The binder covers a patch of the target made of two loops, the helix ends beside them and several neighbouring strands. That target is [ribosomal protein bS18]-alanine N-acetyltransferase from Alcaligenaceae, or possibly one domain of it, and the binder is a 63-residue minibinder that meets it with two helices and a short tail. Every structure here is predicted, and every verdict on binding is inferred from those structures rather than measured.

Target sequence: MIASSIHLRAMTTADFPAVAAIESQVQTHPWTEQNFRDSYLGFHTMMVSEIAQKVVGFQVLMFGPDEAELLLIGVHPTYQQQGIGRQLLIAAEALAQQKQREAMLLEVRVSNTVAQHFYQRLGYEQVGRRKAYYPTLGGVREDALLFRKALAVPLEDH

Starting binder: SKLLRFFREMLERFIELAEEELEEKGIKNAKEAIEILKEYFPRFERQFEKRLRRFRDRRRRFQ

Modelled complex:
């Protein structure tokens, strides 16, 4: 096995400590293990990415009737800028297409211009803004931008 | 319909989680299995309604 191979698999409850640890290193207001457990019990689609059987990234996806929403995505700091985030997003989009969803939605802080540019380069467009959506360390809440990417839905069999 | 597809998908997820729990607890008696399902079905109902509300509210807000 070449060490550069990335493996995607379903997240299990045994993964929660590892994903919460990654989340705490990459987010100002990180999800806790309980938040991951709540998503699991809420029937969200939860995935991890591995390199050499080590969890290095994760994502949480939620399906609605017509669209899907990416709730959370994270990559361990040591493994960032190696395309893992892009691979996670592409896998989420492929699954949503397979499930006949017309679009992928996600929300991002207005201050997080790096993430905004990342999504825009991958075909996402801003379609809305939610005022005072995210907490901040200073106690003043921050707006969220809503991004959307239309998905090519496979033709249905007769 | 898209709503029926979504309902079926969520119901299938609920059934999968319920099967895992029954297997983990070693429950093989149909009566006990039914009682477990009855206990957890309200969670499915709440999650289904919450999910519909989230996507409906987003659409109205950003149309």
């Amino acid at each position: 096995m070449i060490a550069s191979s990335i493996h995607l698999r379903a997240m299990t409850t045994a993964d929660f400590p590892a994903v919460a640890a990654i989340e705490s290193q990459v987010q100002t207001h990180p999800w806790t293990e309980q938040n991951f457990r709540d998503s699991y019990l809420g029937f969200h689609t939860m995935m991890v990415s591995e390199i050499a059987q080590k969890v290095v990234g994760f994502q949480v996806l939620m399906f609605g009737p017509d669209e899907a929403e990416l709730l959370l995505i994270g990559v361990h700091p040591t493994y960032q800028q190696q395309g893992i985030g892009r691979q996670l997003l592409i896998a989420a989009e492929a699954l949503a297409q397979q499930k006949q969803r017309e679009a992928m939605l996600l929300e991002v802080r207005v201050s997080n211009t790096v993430a905004q540019h990342f999504y825009q380069r991958l075909g996402y467009e801003q379609v809305g803004r939610r005022k005072a959506y995210y907490p901040t360390l200073g106690g003043v809440r921050e707006d969220a931008l809503l991004f959307r990417k239309a998905l090519a839905v496979p033709l249905e069999d007769h | 319909s898209k709503l029926l597809r979504f309902f079926r998908e969520m119901l299938e997820r609920f059934i999968e989680l319920a099967e895992e729990e029954l297997e983990e607890k070693g429950i093989k008696n149909a009566k006990e299995a039914i009682e477990i399902l009855k206990e957890y079905f309200p969670r499915f109902e709440r999650q289904f309604e919450k999910r519909l509300r989230r996507f409906r509210d987003r659409r109205r807000r950003f149309q």

Each mutant is built from and compared with the parent, meaning the best design up to that point. Substitutions are always in the binder.

## Positions 6 and 25

Is the Phe6Leu + Lys25Leu mutant a weaker or stronger partner for the target? Apparently neither, by prediction. In the first helix, Leu6 covers the target's loop residues Gly64 and Pro65 as phenylalanine does, and also reaches Phe63, so a smaller hydrophobic side chain seems sufficient. Position 25 makes no lasting contact in either form. Neither substitution is kept.

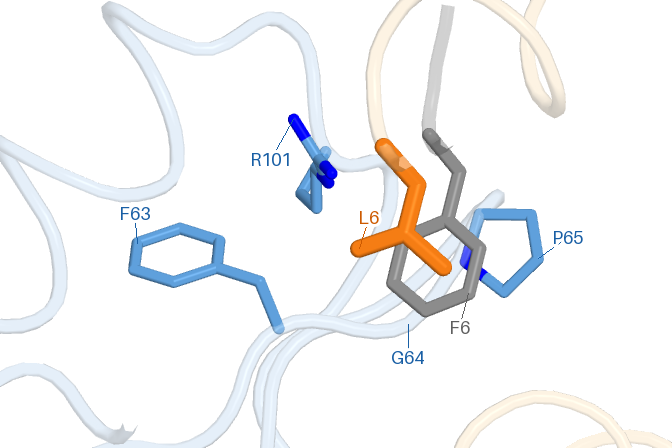
Phe6Leu beside target Phe63, Gly64 and Pro65, with the old side chain in gray, the new one in orange and target residues in blue. These views use one predicted model apiece and draw its polar contacts as dashes; only those that persist from model to model count as bonds in the text.

## Positions 54 and 59

Is predicted binding worse or better with Arg54Tyr + Arg59Tyr? Better. In the second helix, Tyr54 stays against target Met62 and trades a salt bridge to Glu69 for packing and a hydrogen bond. Position 59, previously disengaged, now hydrogen-bonds to target Glu67 and Arg148 and rests against Leu105 and Leu146. Tyrosine's ring and hydroxyl plausibly suit this mix of greasy and charged surface, though neither substitution can be credited alone. This mutant becomes the parent.

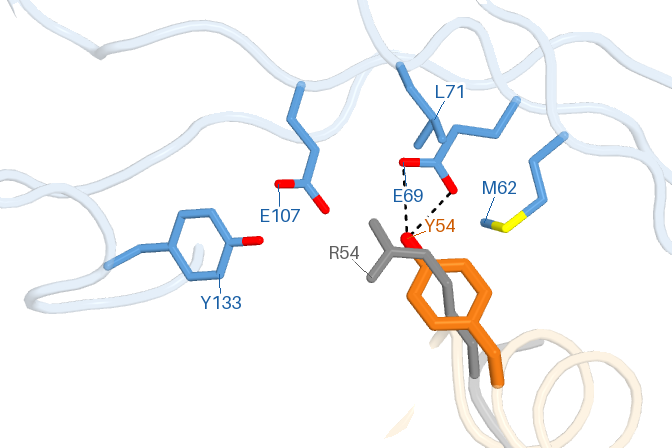
Arg54Tyr with target Met62, Glu69 and Glu107.

## Position 20

After Glu20Ile, does the binder hold the target more or less avidly? Neither; predicted binding looks unchanged. Glu20, in the first helix, hydrogen-bonds to target Tyr40, which isoleucine only grazes. That bond appears dispensable here, and the parent stays.

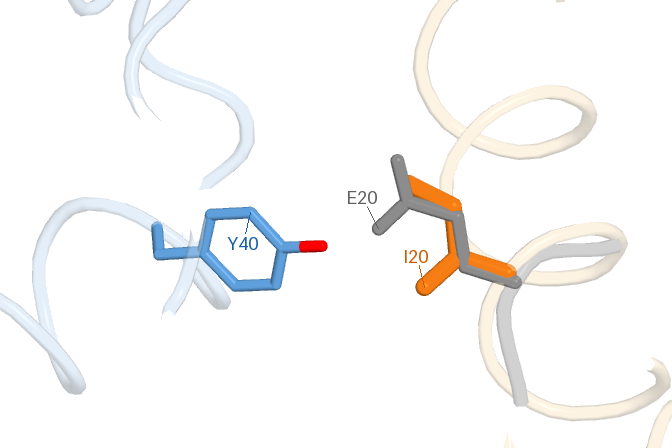
Glu20Ile next to target Tyr40.

## Position 62

Which word fits the Phe62Ile mutant's modelled binding: stronger or weaker? Neither; it is about equal. Either side chain at this tail position lies against target Gly128, Arg129, Arg130 and Leu146, suggesting that hydrophobic bulk serves without a ring. Binder Tyr59 loses touch with target Leu105 at no evident cost. Phe62 is retained.

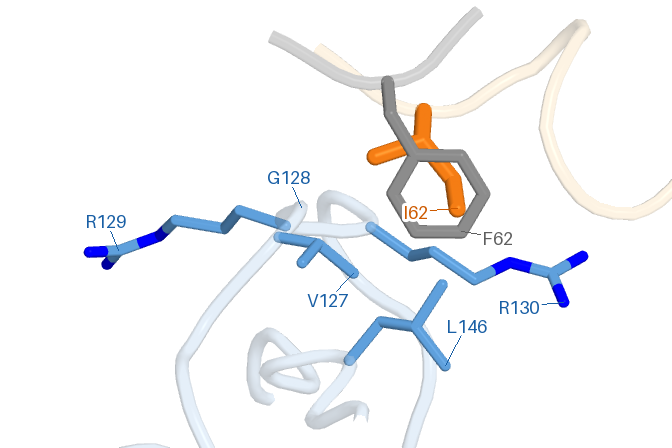
Phe62Ile with target Gly128, Arg129, Arg130 and Leu146.

## Positions 43 and 55

Does Arg43Leu + Phe55Leu make a weaker or stronger partner? Far weaker, the prediction says. Binder Phe55 spreads over target Met62, Phe63, Gly64, Glu67, Ala68 and Glu69, whereas leucine reaches only Gly64. Earlier in the same helix, Leu43 keeps target Phe43 but lets go of Leu41, and binder Arg5 loses a hydrogen bond to target Gln100. Losing the ring's broad coverage is a plausible cause, although the pairing leaves the blame unsettled. Both substitutions are dropped.

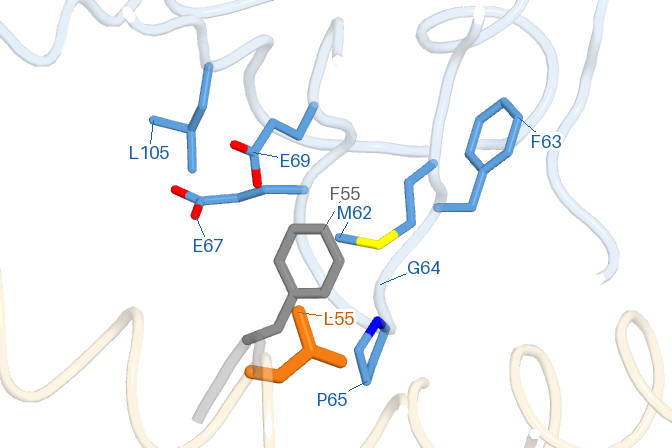
Phe55Leu with target Met62, Phe63, Gly64, Glu67 and Glu69.

## Position 17

Is binding worse or better with Leu17Met? Neither, as computed. Binder Leu17 sits against target Tyr40 and Phe43, and the longer, more flexible methionine adds target Leu41. Touching more of the target does not necessarily help, and the parent is unchanged.

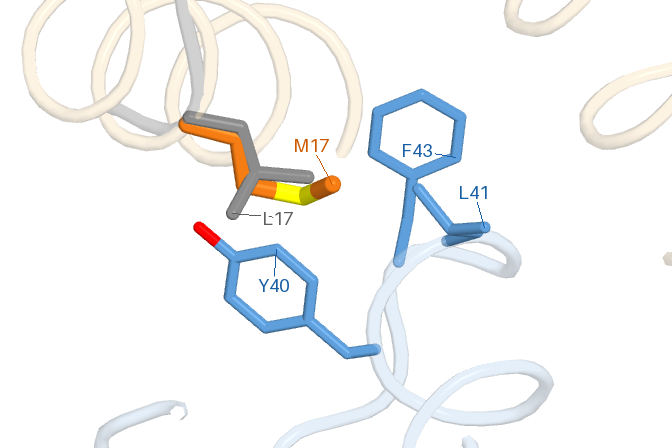
Leu17Met beside target Tyr40, Leu41 and Phe43.

## Positions 51 and 59

After Arg51Val + Tyr59Ser, is the target bound more or less avidly? Much less avidly, in the model. Binder Arg51 lies along target Met62 and Phe63 and hydrogen-bonds to the backbone of Gly42 and Phe63, tying the two loops together. Valine, short and nonpolar, merely brushes Phe63. Ser59 meanwhile gives up all of the tyrosine's contacts, and smaller shifts occur elsewhere. Either substitution could explain the decline, and both are discarded.

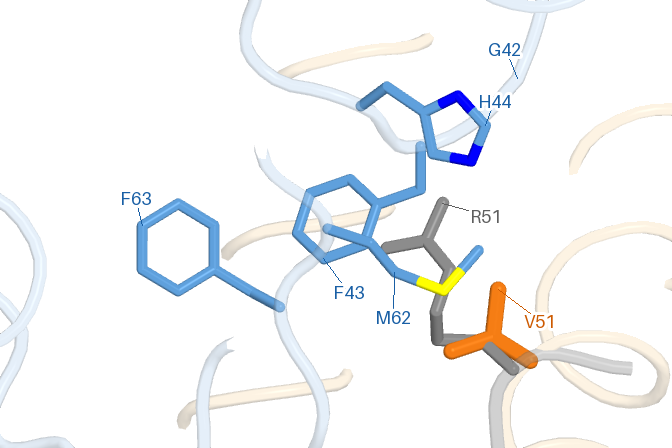
Arg51Val with target Gly42, Met62 and Phe63.

## Position 6

Stronger or weaker: which describes the Phe6Trp mutant's predicted binding? Weaker. Tryptophan keeps the contacts with target Phe63, Gly64 and Pro65 and even adds a hydrogen bond to the Phe63 backbone. However, binder Arg51 stops packing against target Phe63, and binder Leu52 leaves target Pro65. The larger ring may be crowding the second helix away from this loop. Phe6 stays.

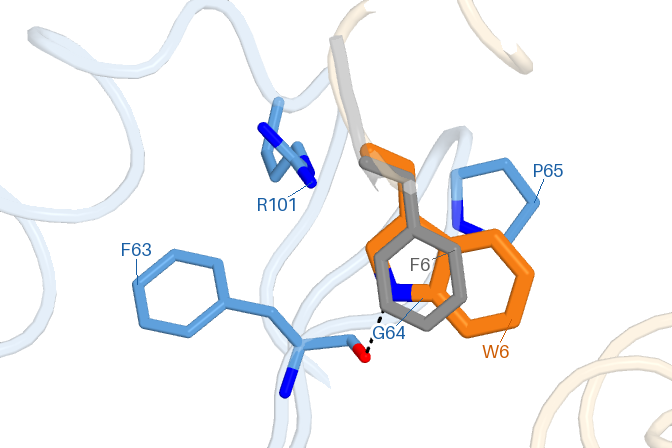
Phe6Trp beside target Phe63, Gly64 and Pro65.

## Position 2

Is the Lys2Asn mutant a weaker or stronger partner? Apparently neither, in the prediction. Near the start of the first helix, Lys2 forms salt bridges with target Asp66 and Glu102. Asparagine instead hydrogen-bonds to Asp66 and leans on Pro65, so the positive charge seems replaceable. The parent keeps its lysine.

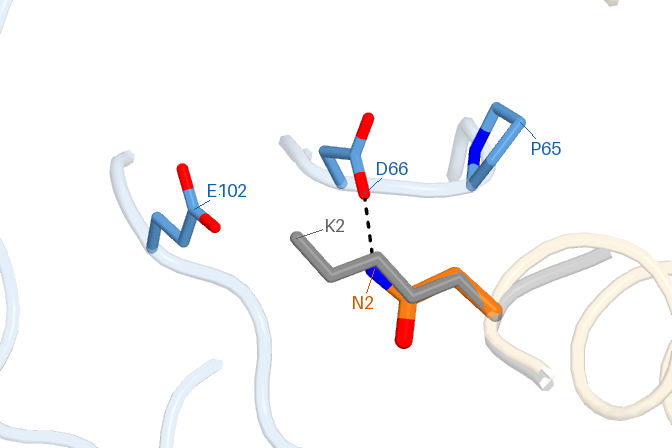
Lys2Asn with target Pro65, Asp66 and Glu102.

## Positions 13 and 51

Is computed binding worse or better with Arg13Gln + Arg51Ile? Far worse. The mutant cannot be placed reliably on the target, so its contacts are unknown. In the parent, Arg13 rests on target Phe43, and Arg51 donates hydrogen bonds that an isoleucine side chain cannot. Both mutants that replace Arg51 fare badly, which points toward that residue, but each carries another substitution too. The parent stands.

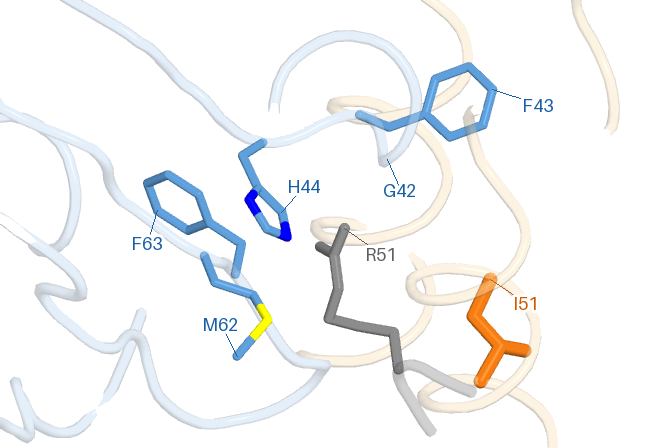
Arg51Ile, laid onto the parent's pose, with target Gly42, Met62 and Phe63.

## Position 17 again

After Leu17Val, does the binder engage the target more or less avidly? More avidly, the model suggests. Valine touches target Tyr40 and Phe43 just as leucine does. The differences are nearby: binder Arg13 gains a hydrogen bond to the backbone of target His44, and binder Glu20 bonds to both the backbone and side chain of target Thr13. Since the longer methionine brings no gain, a compact side chain may let the first helix settle closer. Val17 is carried forward.

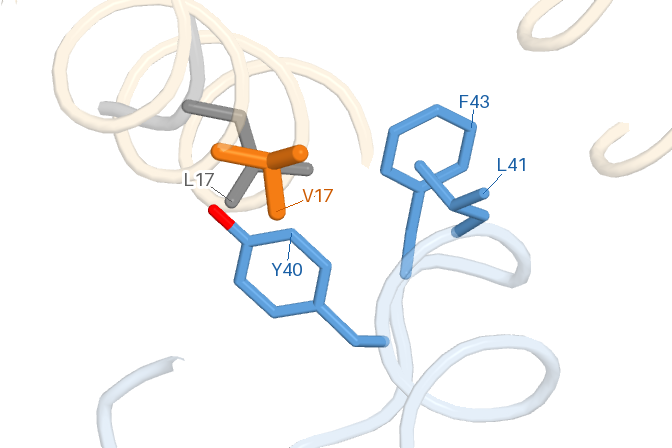
Leu17Val beside target Tyr40, Leu41 and Phe43.

## Position 9

Which word suits the Glu9Trp mutant's expected binding: stronger or weaker? Weaker, by a wide margin. Binder Glu9 forms a salt bridge with target Arg101, while the mutant yields no trustworthy arrangement of the complex. Lost charge pairing, the bulk of tryptophan or both could be responsible. Glu9 remains.

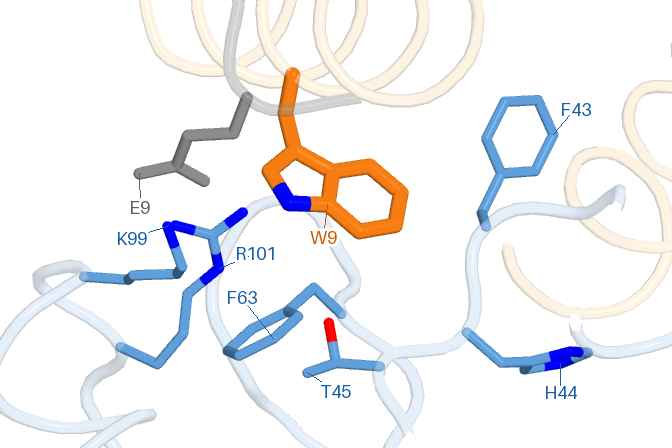
Glu9Trp with target His44, Phe63, Lys99 and Arg101.

## Position 55

Is the Phe55Tyr mutant a weaker or stronger partner for the target? Weaker, it appears from the prediction. Tyrosine adds hydrogen bonds to the backbone of target Met62 and Glu69 and touches Pro65, but no longer packs against Ala68 or Glu69. Binder Tyr59 also loses target Leu105, and binder Arg5 its bond to target Gln100. Making room for the hydroxyl probably displaces a well-seated ring, and the new bonds may not repay the cost of burying it. Phe55 is kept.

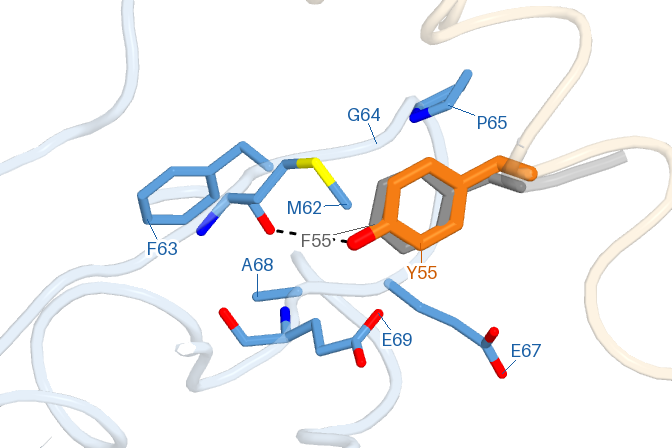
Phe55Tyr with target Met62, Pro65, Ala68 and Glu69.

## Positions 21 and 44

Is binding worse or better with Glu21Leu + Phe44Leu? Neither; the prediction is essentially unchanged. Position 21 gives up a salt bridge to target Arg37 for glancing contact with target Tyr40 and Leu41. In the second helix, Leu44 meets target Phe43 as phenylalanine does. Binder Met10 loses that same target residue, while binder Arg51 gains a hydrogen bond to its backbone. These changes may offset one another, and neither substitution is adopted.

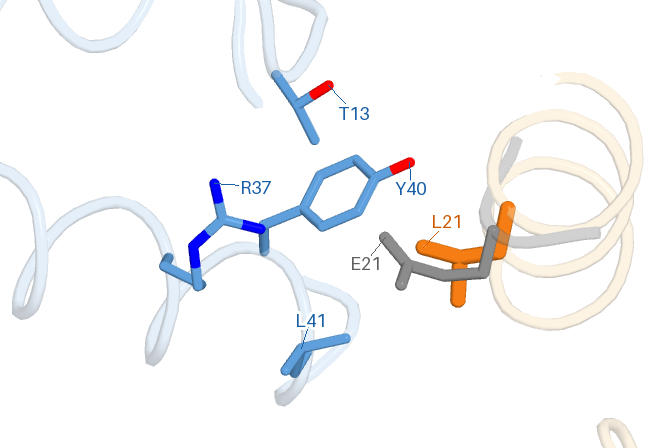
Glu21Leu with target Arg37, Tyr40 and Leu41.

## Position 47

After Gln47Ser, is the target held more or less avidly? Apparently neither, as modelled. Gln47, in the second helix, lies over target Gly42 and Phe43, and the shorter serine retains only Phe43. The Gly42 contact seems to add little. The parent carries on unchanged.

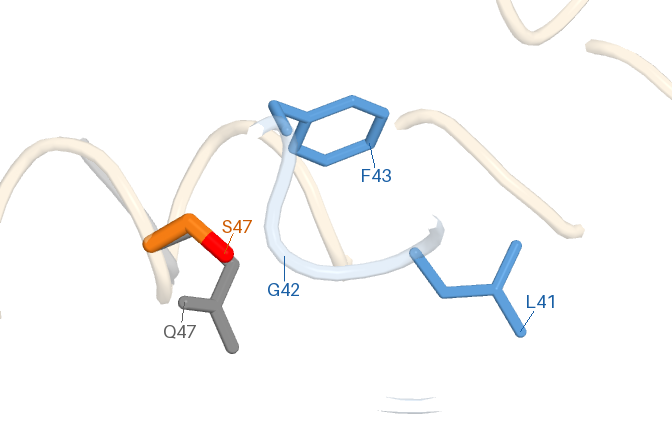
Gln47Ser beside target Leu41, Gly42 and Phe43.

## Position 5

Would you call the Arg5Ala mutant's predicted binding stronger or weaker? Neither; it is about equal. Binder Arg5 hydrogen-bonds to target Gln100 but also brings its positive charge close to target Arg101. Alanine has no stable contact, so it may remove an attraction and a repulsion together. Arg5 stays.

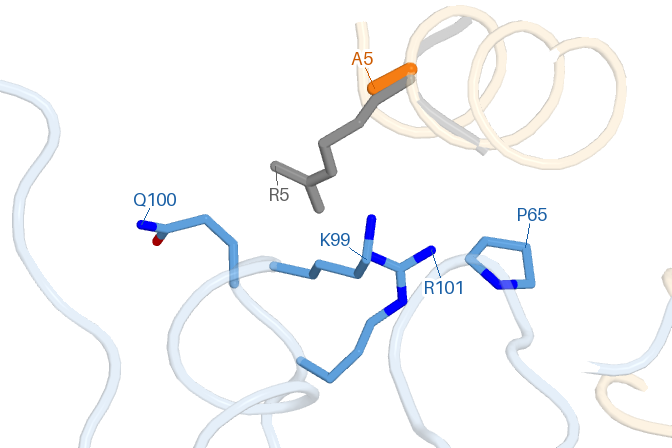
Arg5Ala with target Pro65, Gln100 and Arg101.

## Position 14

Does Phe14Met give a weaker or stronger partner? Stronger, by prediction. Both side chains reach from the first helix to target Phe43. With methionine present, the binder's own Tyr40, in the second helix, also meets that ring, while binder Glu20 stops packing against the target's Tyr40. A flexible chain in place of a rigid ring may let the two helices close more snugly around target Phe43. This mutant becomes the parent.

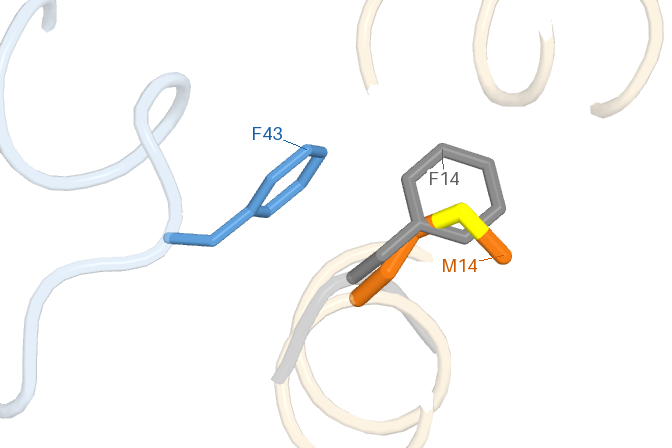
Phe14Met next to target Phe43.

## Position 40

Is modelled binding worse or better with Tyr40Leu in the binder? Worse. Leucine still touches target Phe43, binder Arg51 gains a hydrogen bond to that residue's backbone, and binder Glu20 regains its packing against target Tyr40. The contacts do not explain the decline, though a flat ring may simply fit better here. The tyrosine is retained.

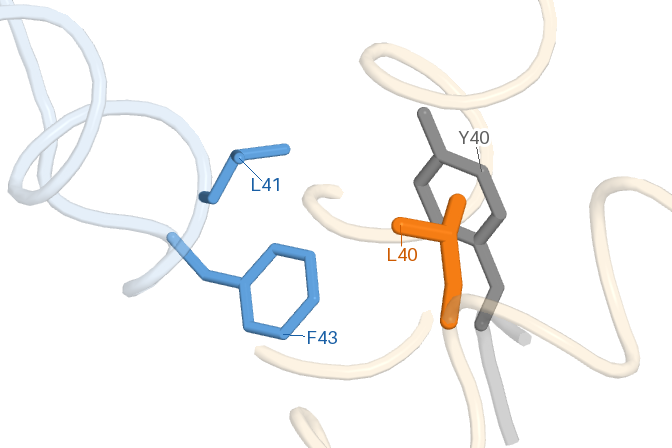
Binder Tyr40Leu with target Leu41 and Phe43.

## Position 6 again

After Phe6Leu alone, does the binder bind more or less avidly? Neither; computed binding looks unchanged. Leucine preserves the contacts with target Phe63, Gly64 and Pro65, while binder Lys2 picks up packing against target Pro65 and Asp66, and binder Phe55 against Pro65. As in the first mutant, this site accepts leucine, unlike the bulkier tryptophan. The parent keeps Phe6.

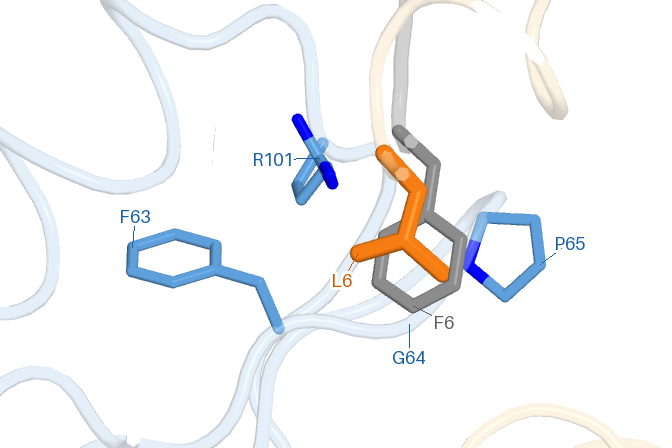
Phe6Leu with target Phe63, Gly64, Pro65 and Arg101.

## What the predictions favor

The best design overall carries Phe14Met + Leu17Val + Arg54Tyr + Arg59Tyr. It is predicted to bind far better than the starting binder, and its interface is modelled with confidence.

Final binder: SKLLRFFREMLERMIEVAEEELEEKGIKNAKEAIEILKEYFPRFERQFEKRLRYFRDRYRRFQ

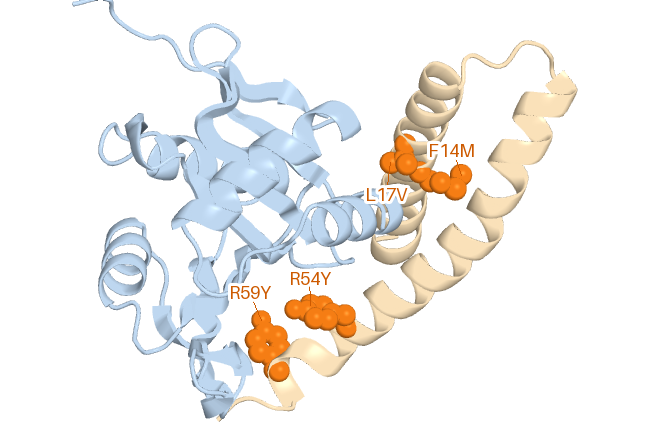
The whole final complex, with the target in pale blue, the binder in pale orange and side chains that differ from the start as orange spheres.

The predictions favor a binder that surrounds target Phe43 with well-fitted, largely hydrophobic side chains from both helices: flexible methionine at 14, compact valine at 17 and tyrosine rather than leucine at 40. Along the target's stretch from Met62 to Glu69, they favor phenylalanine at binder position 55 and phenylalanine or leucine at 6. Paired substitutions suggest keeping arginine at 51 to bond with the backbone of both target loops, and placing tyrosines at 54 and 59, where target glutamates border hydrophobic surface. Glutamate at 9, facing target Arg101, is much preferred to tryptophan.

Binder positions 2, 5, 20, 21, 25, 44, 47 and 62 tolerate the substitutions tried. What the predictions discourage is tryptophan at 6 or 9, an added hydroxyl at 55 and, on the less certain evidence of pairs, leucines at 43 and 55, serine at 59 or a branched nonpolar residue in place of Arg51.